# Mutations in a minibinder against a MoaD/ThiS family protein

The target is a MoaD/ThiS family protein from Nitrososphaeria.

Target sequence: MITVDFLGGIRKIAGFSTVNINITNSSINEILTLLESEYDLENKIKESEIMIAINGVESSVLGGRGAKISSGDTVTILSVVHGG

Starting binder: SKKLRETVDAIKRFLKFHIMMNAKSDEEGERLIREFEASPEVKDLLKRLDEAEDAGDKDGIIKTLYELAAKLPNPNPTSQANVDAITKFLRN

The two are predicted to dock like this:
Amino acid sequence: MITVDFLGGIRKIAGFSTVNINITNSSINEILTLLESEYDLENKIKESEIMIAINGVESSVLGGRGAKISSGDTVTILSVVHGG
Amino acid sequence: SKKLRETVDAIKRFLKFHIMMNAKSDEEGERLIREFEASPEVKDLLKRLDEAEDAGDKDGIIKTLYELAAKLPNPNPTSQANVDAITKFLRN
Repeated sequence: MITVDFLGGIRKIAGFSTVNINITNSSINEILTLLESEYDLENKIKESEIMIAINGVESSVLGGRGAKISSGDTVTILSVVHGG
Repeated sequence: SKKLRETVDAIKRFLKFHIMMNAKSDEEGERLIREFEASPEVKDLLKRLDEAEDAGDKDGIIKTLYELAAKLPNPNPTSQANVDAITKFLRN
């Protein structure tokens, strides 16, 4: 089971702060795809910048969107304001 | 270089992420980020970070990362975990 925590603007878009995903092995990319399909996060992920951490560590230094996620991990997603 | 830019970008994301993750609310987190970035000491450190990147100075980047992390509000063990992960990333 993987825990996904939402912070910032994406929390408001998602309508809740945390979801649990019953998957044993995944990647950041796969998690984002699943979230887009279930929570109306389409376009937000492709057109905005989000910061993603795995167990509190910012994911860009862990492999970016290909970073591996295992059961028991917590993924934190923070949306940044991308605006003019 | 590309790796140095990726490292500096990761440092900047880490700082904001840490503040937001450990704040009591999104509003508090956003306020703390503004206050962090408005600090004269932090502004100077962020300038030094960009200068170290431009100079190809890996040791300068890491030293500045440590100083920036020490300025974070609400420190916890994840701040050190991020510092270690970023350092390893740059050194590899």

Every structure and every effect on binding described here is computed, not measured.

## Trial 1: Asn82Ile

Under Asn82Ile, predicted affinity drops far below that of the template (the best design so far, here the starting binder). Binder Asn82, on helix 5, hydrogen-bonds to the backbone of target Gly56 and Glu58 and rests against Val57 between them. With isoleucine, the binder cannot be placed reliably on the target. A hydrocarbon side chain cannot make those hydrogen bonds, which is the likely cause.

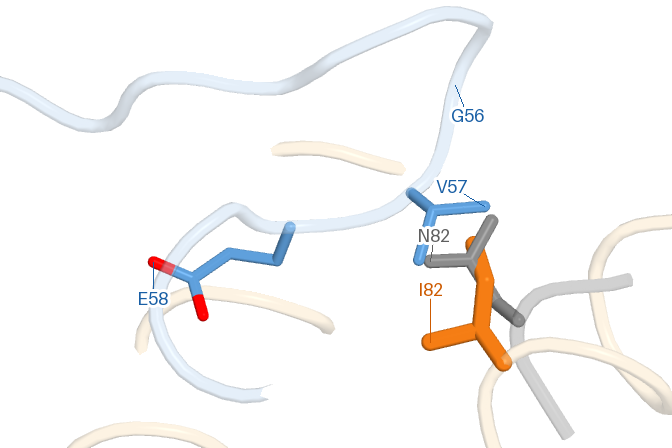
Asn82Ile beside target Gly56, Val57 and Glu58, with the old side chain gray, the new one orange and the target's residues blue. The close-ups each come from a single predicted structure, whose polar contacts are dashed; some don't hold up in repeat predictions, and the text doesn't count them.

## Trial 2: Asn82Asp

Asn82Asp is predicted to bind more loosely than the template. Aspartate keeps the contact with target Val57 and the hydrogen bond to the Glu58 backbone, but loses the bond to Gly56. It has nearly the shape of asparagine, so the cost probably comes from losing the amide's hydrogen-bond donor, and perhaps from placing a negative charge near target Glu58.

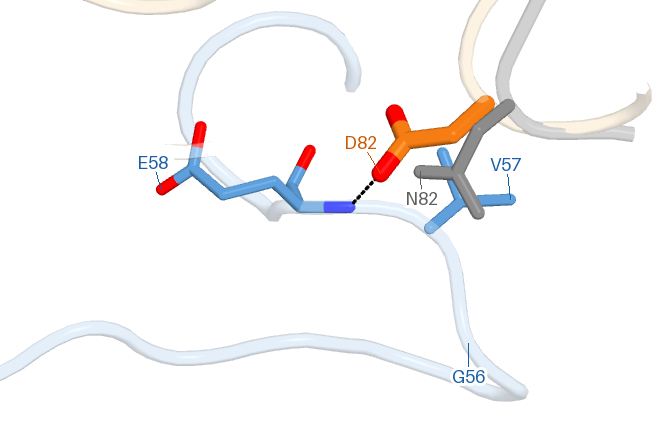
Asn82Asp with target Gly56, Val57 and Glu58.

## Trial 3: Lys16Ile

Modelled engagement of the target by the Lys16Ile variant intensifies, and it becomes the template. Both side chains sit against target Met51 from binder helix 1, so the partner is the same. Isoleucine presumably gives that methionine a better nonpolar surface than a flexible, charged lysine does.

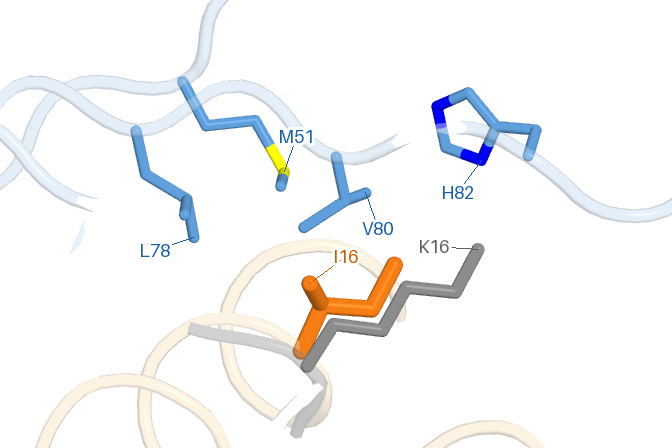
Lys16Ile with target Met51, Leu78, Val80 and His82.

## Trial 4: Arg13Tyr

Under Arg13Tyr, expected affinity goes down, so arginine stays. Either residue at this helix 1 position lies against target Met51 and Glu58, and binder Phe17 even gains a contact with Glu58, so lost packing does not explain the result. Charge may: in the starting design, Arg13 forms a salt bridge with target Glu58, which a neutral tyrosine cannot do.

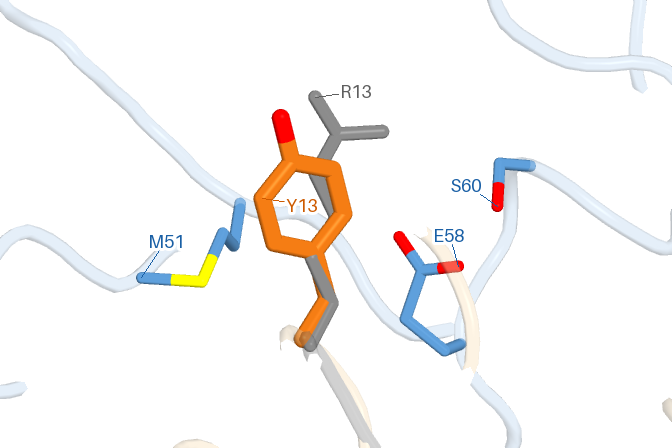
Arg13Tyr near target Met51, Glu58 and Ser60.

## Trial 5: Met21Arg

Met21Arg comes out looser than the template in the prediction. Binder Met21, on helix 1, touches target Leu7 and Gly56, whereas arginine keeps only Leu7. A plausible problem is the charged group, which is costly to pull out of water beside a hydrophobic strand residue.

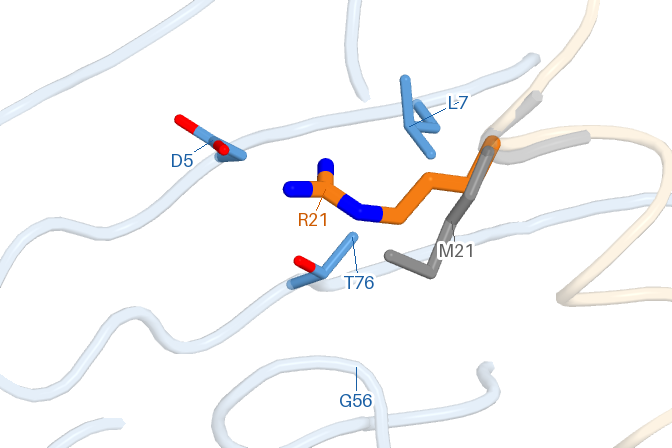
Met21Arg among target Asp5, Leu7, Gly56 and Thr76.

## Trial 6: Phe89Leu

With Phe89Leu, computed engagement of the target wanes. Leucine still reaches target Val61 from helix 5, but the neighboring contacts shift: binder Ile86 leaves that valine and Ala85 meets it. The smaller side chain may cover Val61 less well than the ring and let the helix settle differently. Phe89 stays.

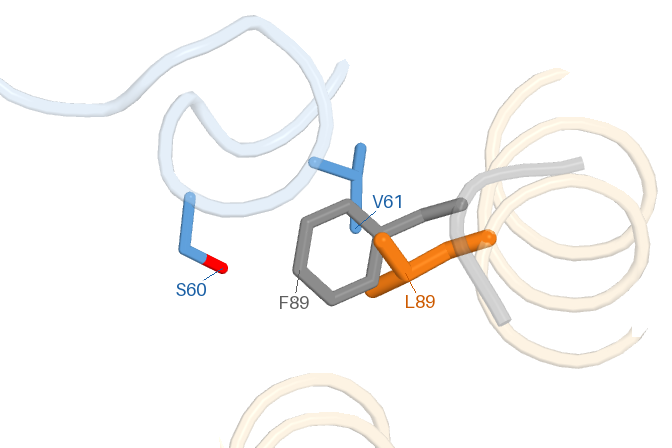
Phe89Leu beside target Ser60 and Val61.

## Trial 7: Glu30Leu

Under Glu30Leu, predicted affinity holds steady, and the mutation is not carried forward. Binder Glu30, on helix 2, has no consistent partner on the target, while leucine leans on Val80 in a target loop. An added hydrophobic contact need not pay off, and this one may be too peripheral to matter.

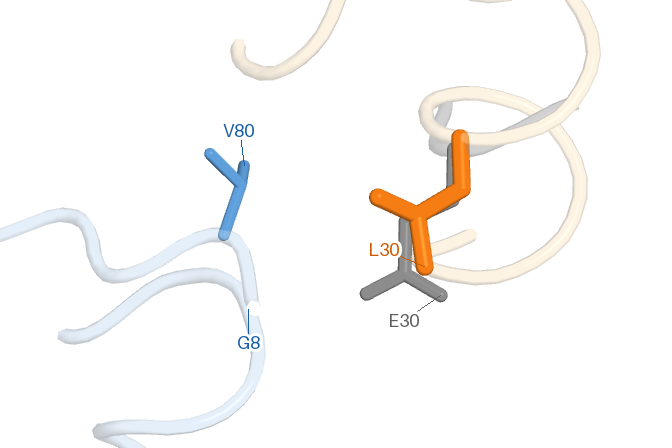
Glu30Leu with target Gly8 and Val80.

## Trial 8: Ile86Trp

Ile86Trp is predicted to be far looser than the template. Isoleucine on helix 5 sits against target Val61, and tryptophan touches Ser60 as well. Meanwhile, on helix 1, binder Arg13 loses its packing against target Glu58, and binder Phe17 its contact with target Ile52. This suggests that the bulky indole crowds the target's helix and disturbs the fit elsewhere.

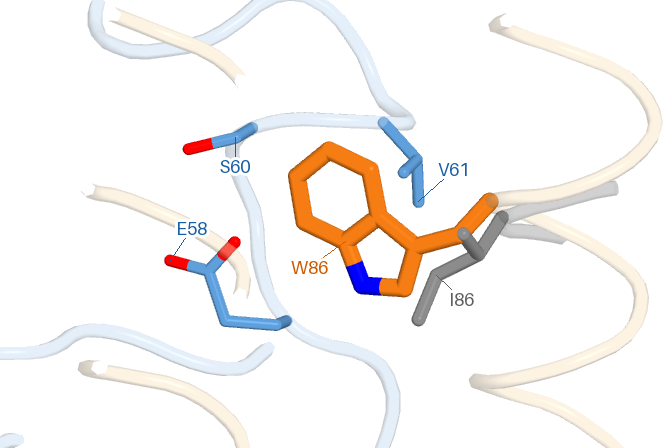
Ile86Trp near target Glu58, Ser60 and Val61.

## Trial 9: Ala81Asn

Modelled engagement by the Ala81Asn variant is essentially unchanged, and the template keeps alanine. Both residues only graze target Val57 from helix 5, and the added amide finds no hydrogen-bond partner on the target.

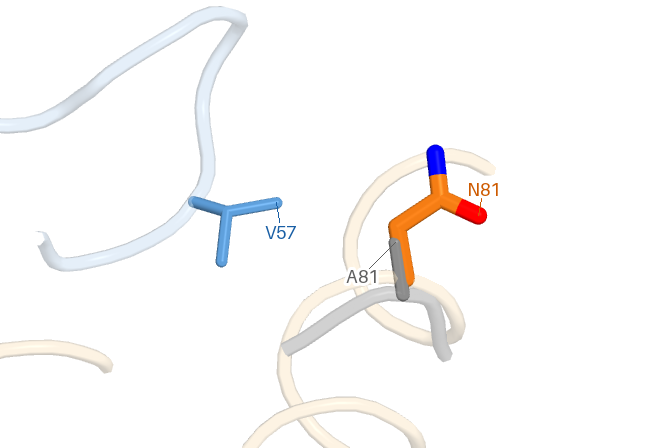
Ala81Asn beside target Val57.

## Trial 10: Asn82Leu

Under Asn82Leu, computed affinity falls sharply. No dependable bound arrangement emerges, as with isoleucine. Differently branched hydrocarbons thus fare alike, while aspartate costs less. That pattern points to asparagine's hydrogen bonds with the backbone of target Gly56 and Glu58 as an anchor for the binder.

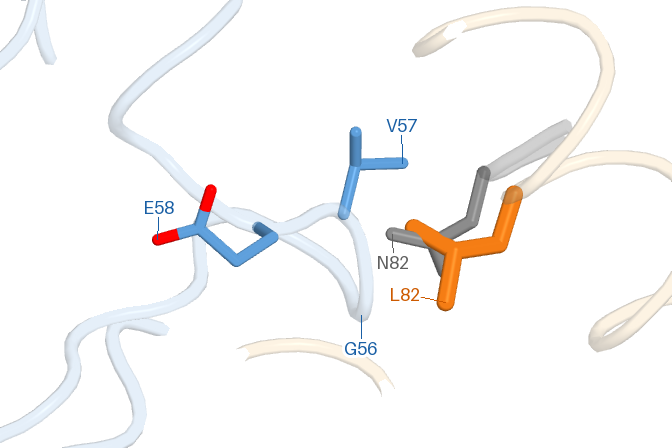
Asn82Leu, laid onto the earlier design's pose, with target Gly56, Val57 and Glu58.

## Trial 11: Ile16Arg

Ile16Arg is expected to bind much more loosely than the template. Isoleucine packs against target Met51, whereas arginine only brushes it. Together with the earlier lysine, this suggests that a long, charged side chain is a poor match for this nonpolar spot.

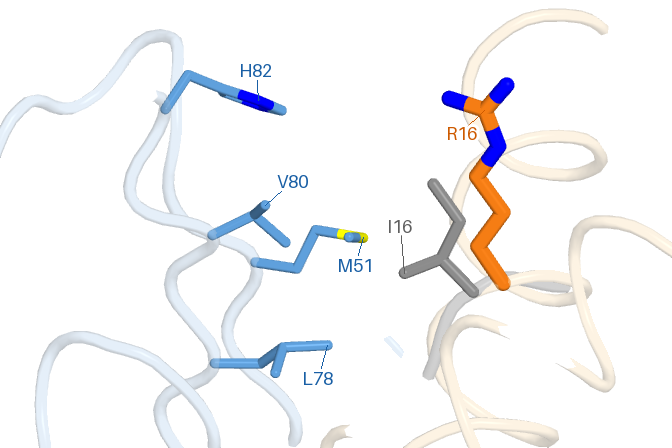
Ile16Arg with target Met51, Leu78, Val80 and His82.

## Trial 12: Phe14Gln

With Phe14Gln, predicted engagement stays about the same, so phenylalanine is retained. Binder Phe14, on helix 1, only skims target Glu58, while glutamine hydrogen-bonds to the backbone of target Gly56 and Glu58. Binder Phe17 gains a contact with Glu58 too, and binder Asp26 adds packing against target Arg11 and a salt bridge to target Lys12.

On helix 5, however, Asn82 loses its contact with target Val57 and its bond to the Glu58 backbone, and Ile86 leaves target Val61. Gln14 and Asn82 may be competing for the same loop, with gains and losses cancelling.

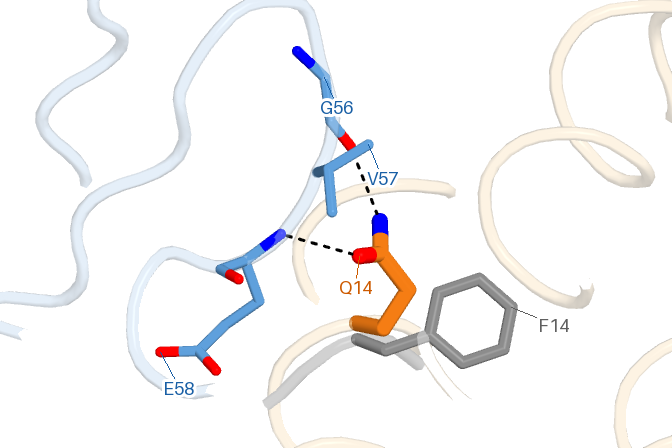
Phe14Gln near target Gly56, Val57 and Glu58.

## Trial 13: Phe14Lys

Under Phe14Lys, modelled affinity goes down steeply. The binder has no trustworthy placement, so there are no new contacts to explain the drop. Although target Glu58 offers an opposite charge nearby, lysine may be hard to accommodate in a partly buried position, or may disrupt the binder's own packing.

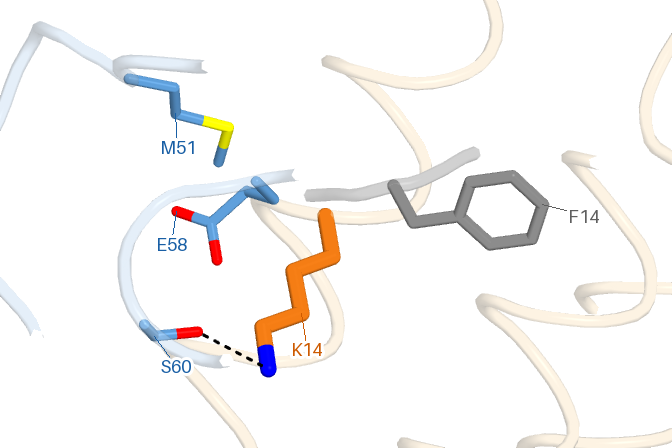
Phe14Lys with target Met51, Glu58 and Ser60.

## Trial 14: Phe17Leu

Phe17Leu is predicted to bind more tightly, and it joins Lys16Ile in the template. From helix 1, phenylalanine lies across target strand residues Met51, Ile52, Ala53, Thr76 and Leu78. Leucine keeps Met51, Ala53 and Leu78 and adds target Glu58, while binder Asp26 stops packing against target Gly8. The contacts alone do not account for the gain, but a smaller aliphatic side chain may nestle into this patch more easily than a rigid ring.

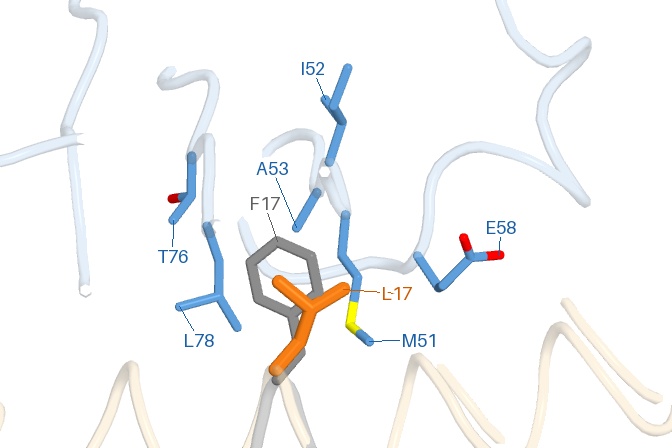
Phe17Leu among target Met51, Ile52, Ala53, Glu58, Thr76 and Leu78.

## Trial 15: Ala85Gly

Computed engagement by the Ala85Gly variant persists at about the same level, and alanine stays. On helix 5, alanine lightly touches target Val57 and Val61, and glycine keeps just a faint contact with Val61. The methyl group appears to contribute little to the interface.

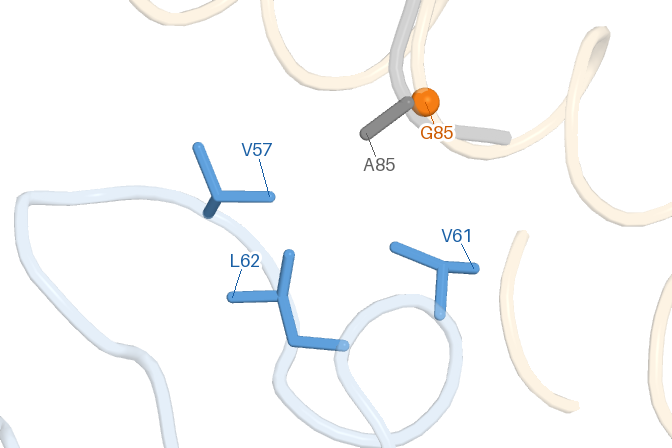
Ala85Gly near target Val57, Val61 and Leu62.

## Trial 16: Met21Val

Under Met21Val, expected affinity holds steady, and the template is unchanged. Methionine now reaches target Leu7, Gly56 and Thr76, while valine meets only Leu7. Arginine also kept only Leu7 and fared worse, albeit on an earlier template, so nonpolar character probably matters more here than reach.

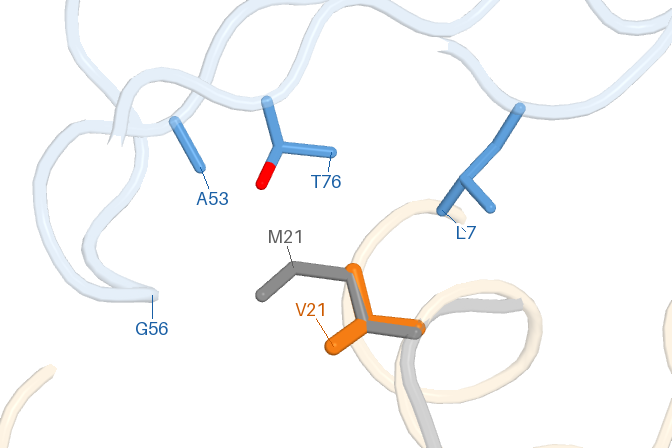
Met21Val with target Leu7, Ala53, Gly56 and Thr76.

## Trial 17: Ile16Val

Ile16Val is predicted to be about as tight as the template and is not adopted. Valine is a carbon smaller but still rests on target Met51. Either branched, nonpolar residue seems to supply what lysine and arginine lack.

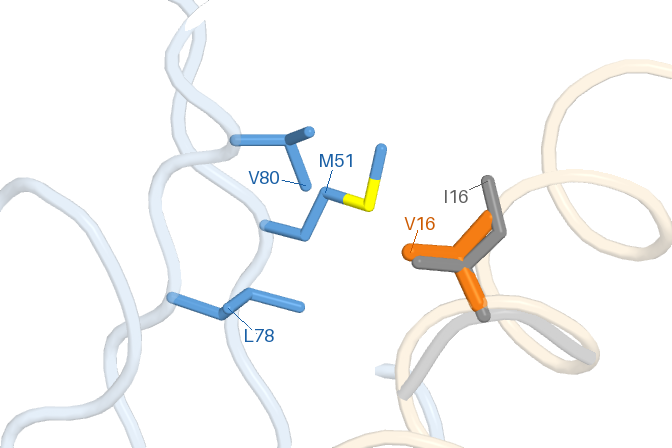
Ile16Val beside target Met51, Leu78 and Val80.

## Trial 18: Phe14Leu

With Phe14Leu, modelled engagement weakens. Both residues make only glancing contact with target Glu58, so the contacts offer no explanation. Perhaps the ring supports the binder's own packing, and glutamine could offset its loss with hydrogen bonds that leucine cannot form.

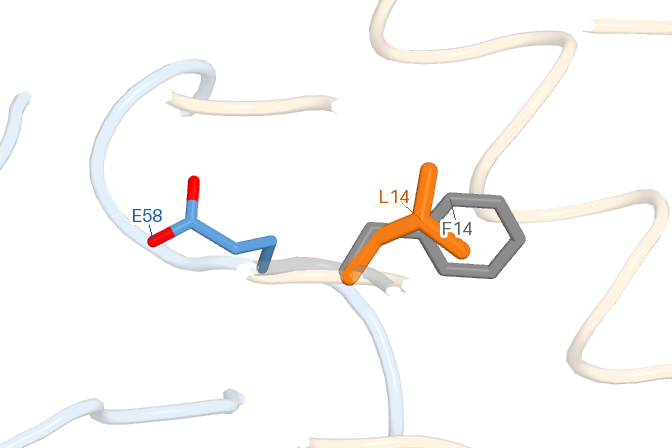
Phe14Leu next to target Glu58.

## Trial 19: Ser39Asp

Under Ser39Asp, predicted affinity barely moves, and serine stays. Position 39 lies in a binder loop where neither residue keeps in contact with the target, so the added charge is probably too distant to be felt.

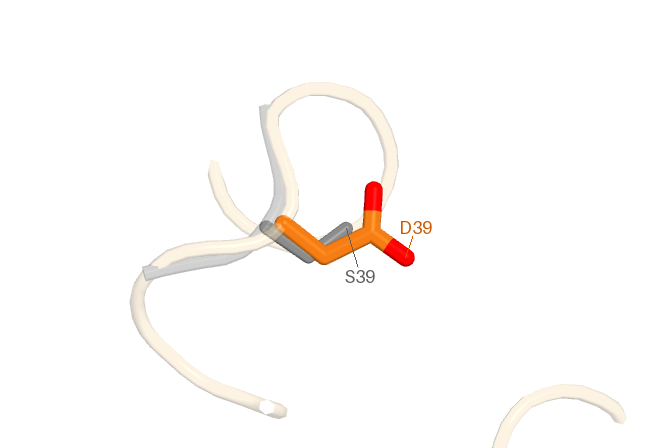
Ser39Asp, with no target residue close enough to be drawn.

## The best design and what the target wants

The best design of the series carries Lys16Ile and Phe17Leu. It is predicted to bind far better than the starting binder, and its interface is modelled with confidence.

Final binder: SKKLRETVDAIKRFLILHIMMNAKSDEEGERLIREFEASPEVKDLLKRLDEAEDAGDKDGIIKTLYELAAKLPNPNPTSQANVDAITKFLRN

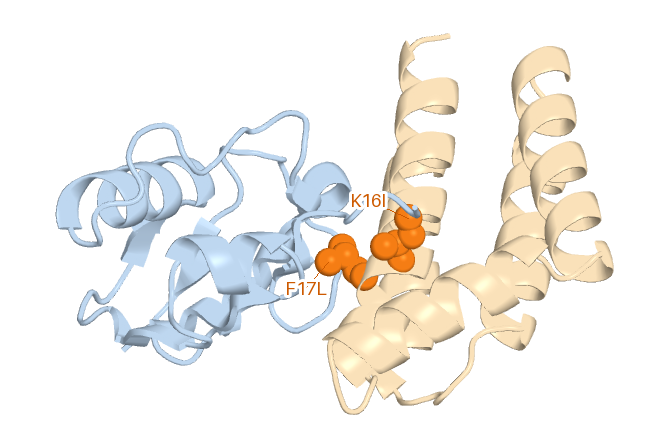
The whole final complex, with the target pale blue, the binder pale orange and the side chains from Lys16Ile and Phe17Leu as orange spheres.

On binder helix 1, the predictions favor moderately sized nonpolar side chains facing the target's strands. That means isoleucine or valine at 16 against target Met51, leucine at 17 over Met51, Ala53 and Leu78, and methionine or valine at 21 against Leu7. Arginine is preferred to tyrosine at 13, where it forms a salt bridge with target Glu58 and a hydrogen bond with Ser60. Position 14 accepts phenylalanine or glutamine.

On helix 5, they favor asparagine at 82, bonded to the backbone of target Gly56 and Glu58, with Ile86 and Phe89 covering target Val61. Elsewhere, binder Met20 rests on target Leu78, and binder Asp26 pairs with target Arg11 and the Gly8 backbone, though neither position is varied here.

The largest predicted penalties come from isoleucine or leucine at 82, tryptophan at 86, lysine at 14 and arginine at 16. Aspartate at 82, arginine at 21 and leucine at 14 or 89 are also best avoided, while the mutations tried at 30, 39, 81 and 85 make little difference. Overall, the predictions reward matching each side chain's size and polarity to its site more than they reward adding contacts.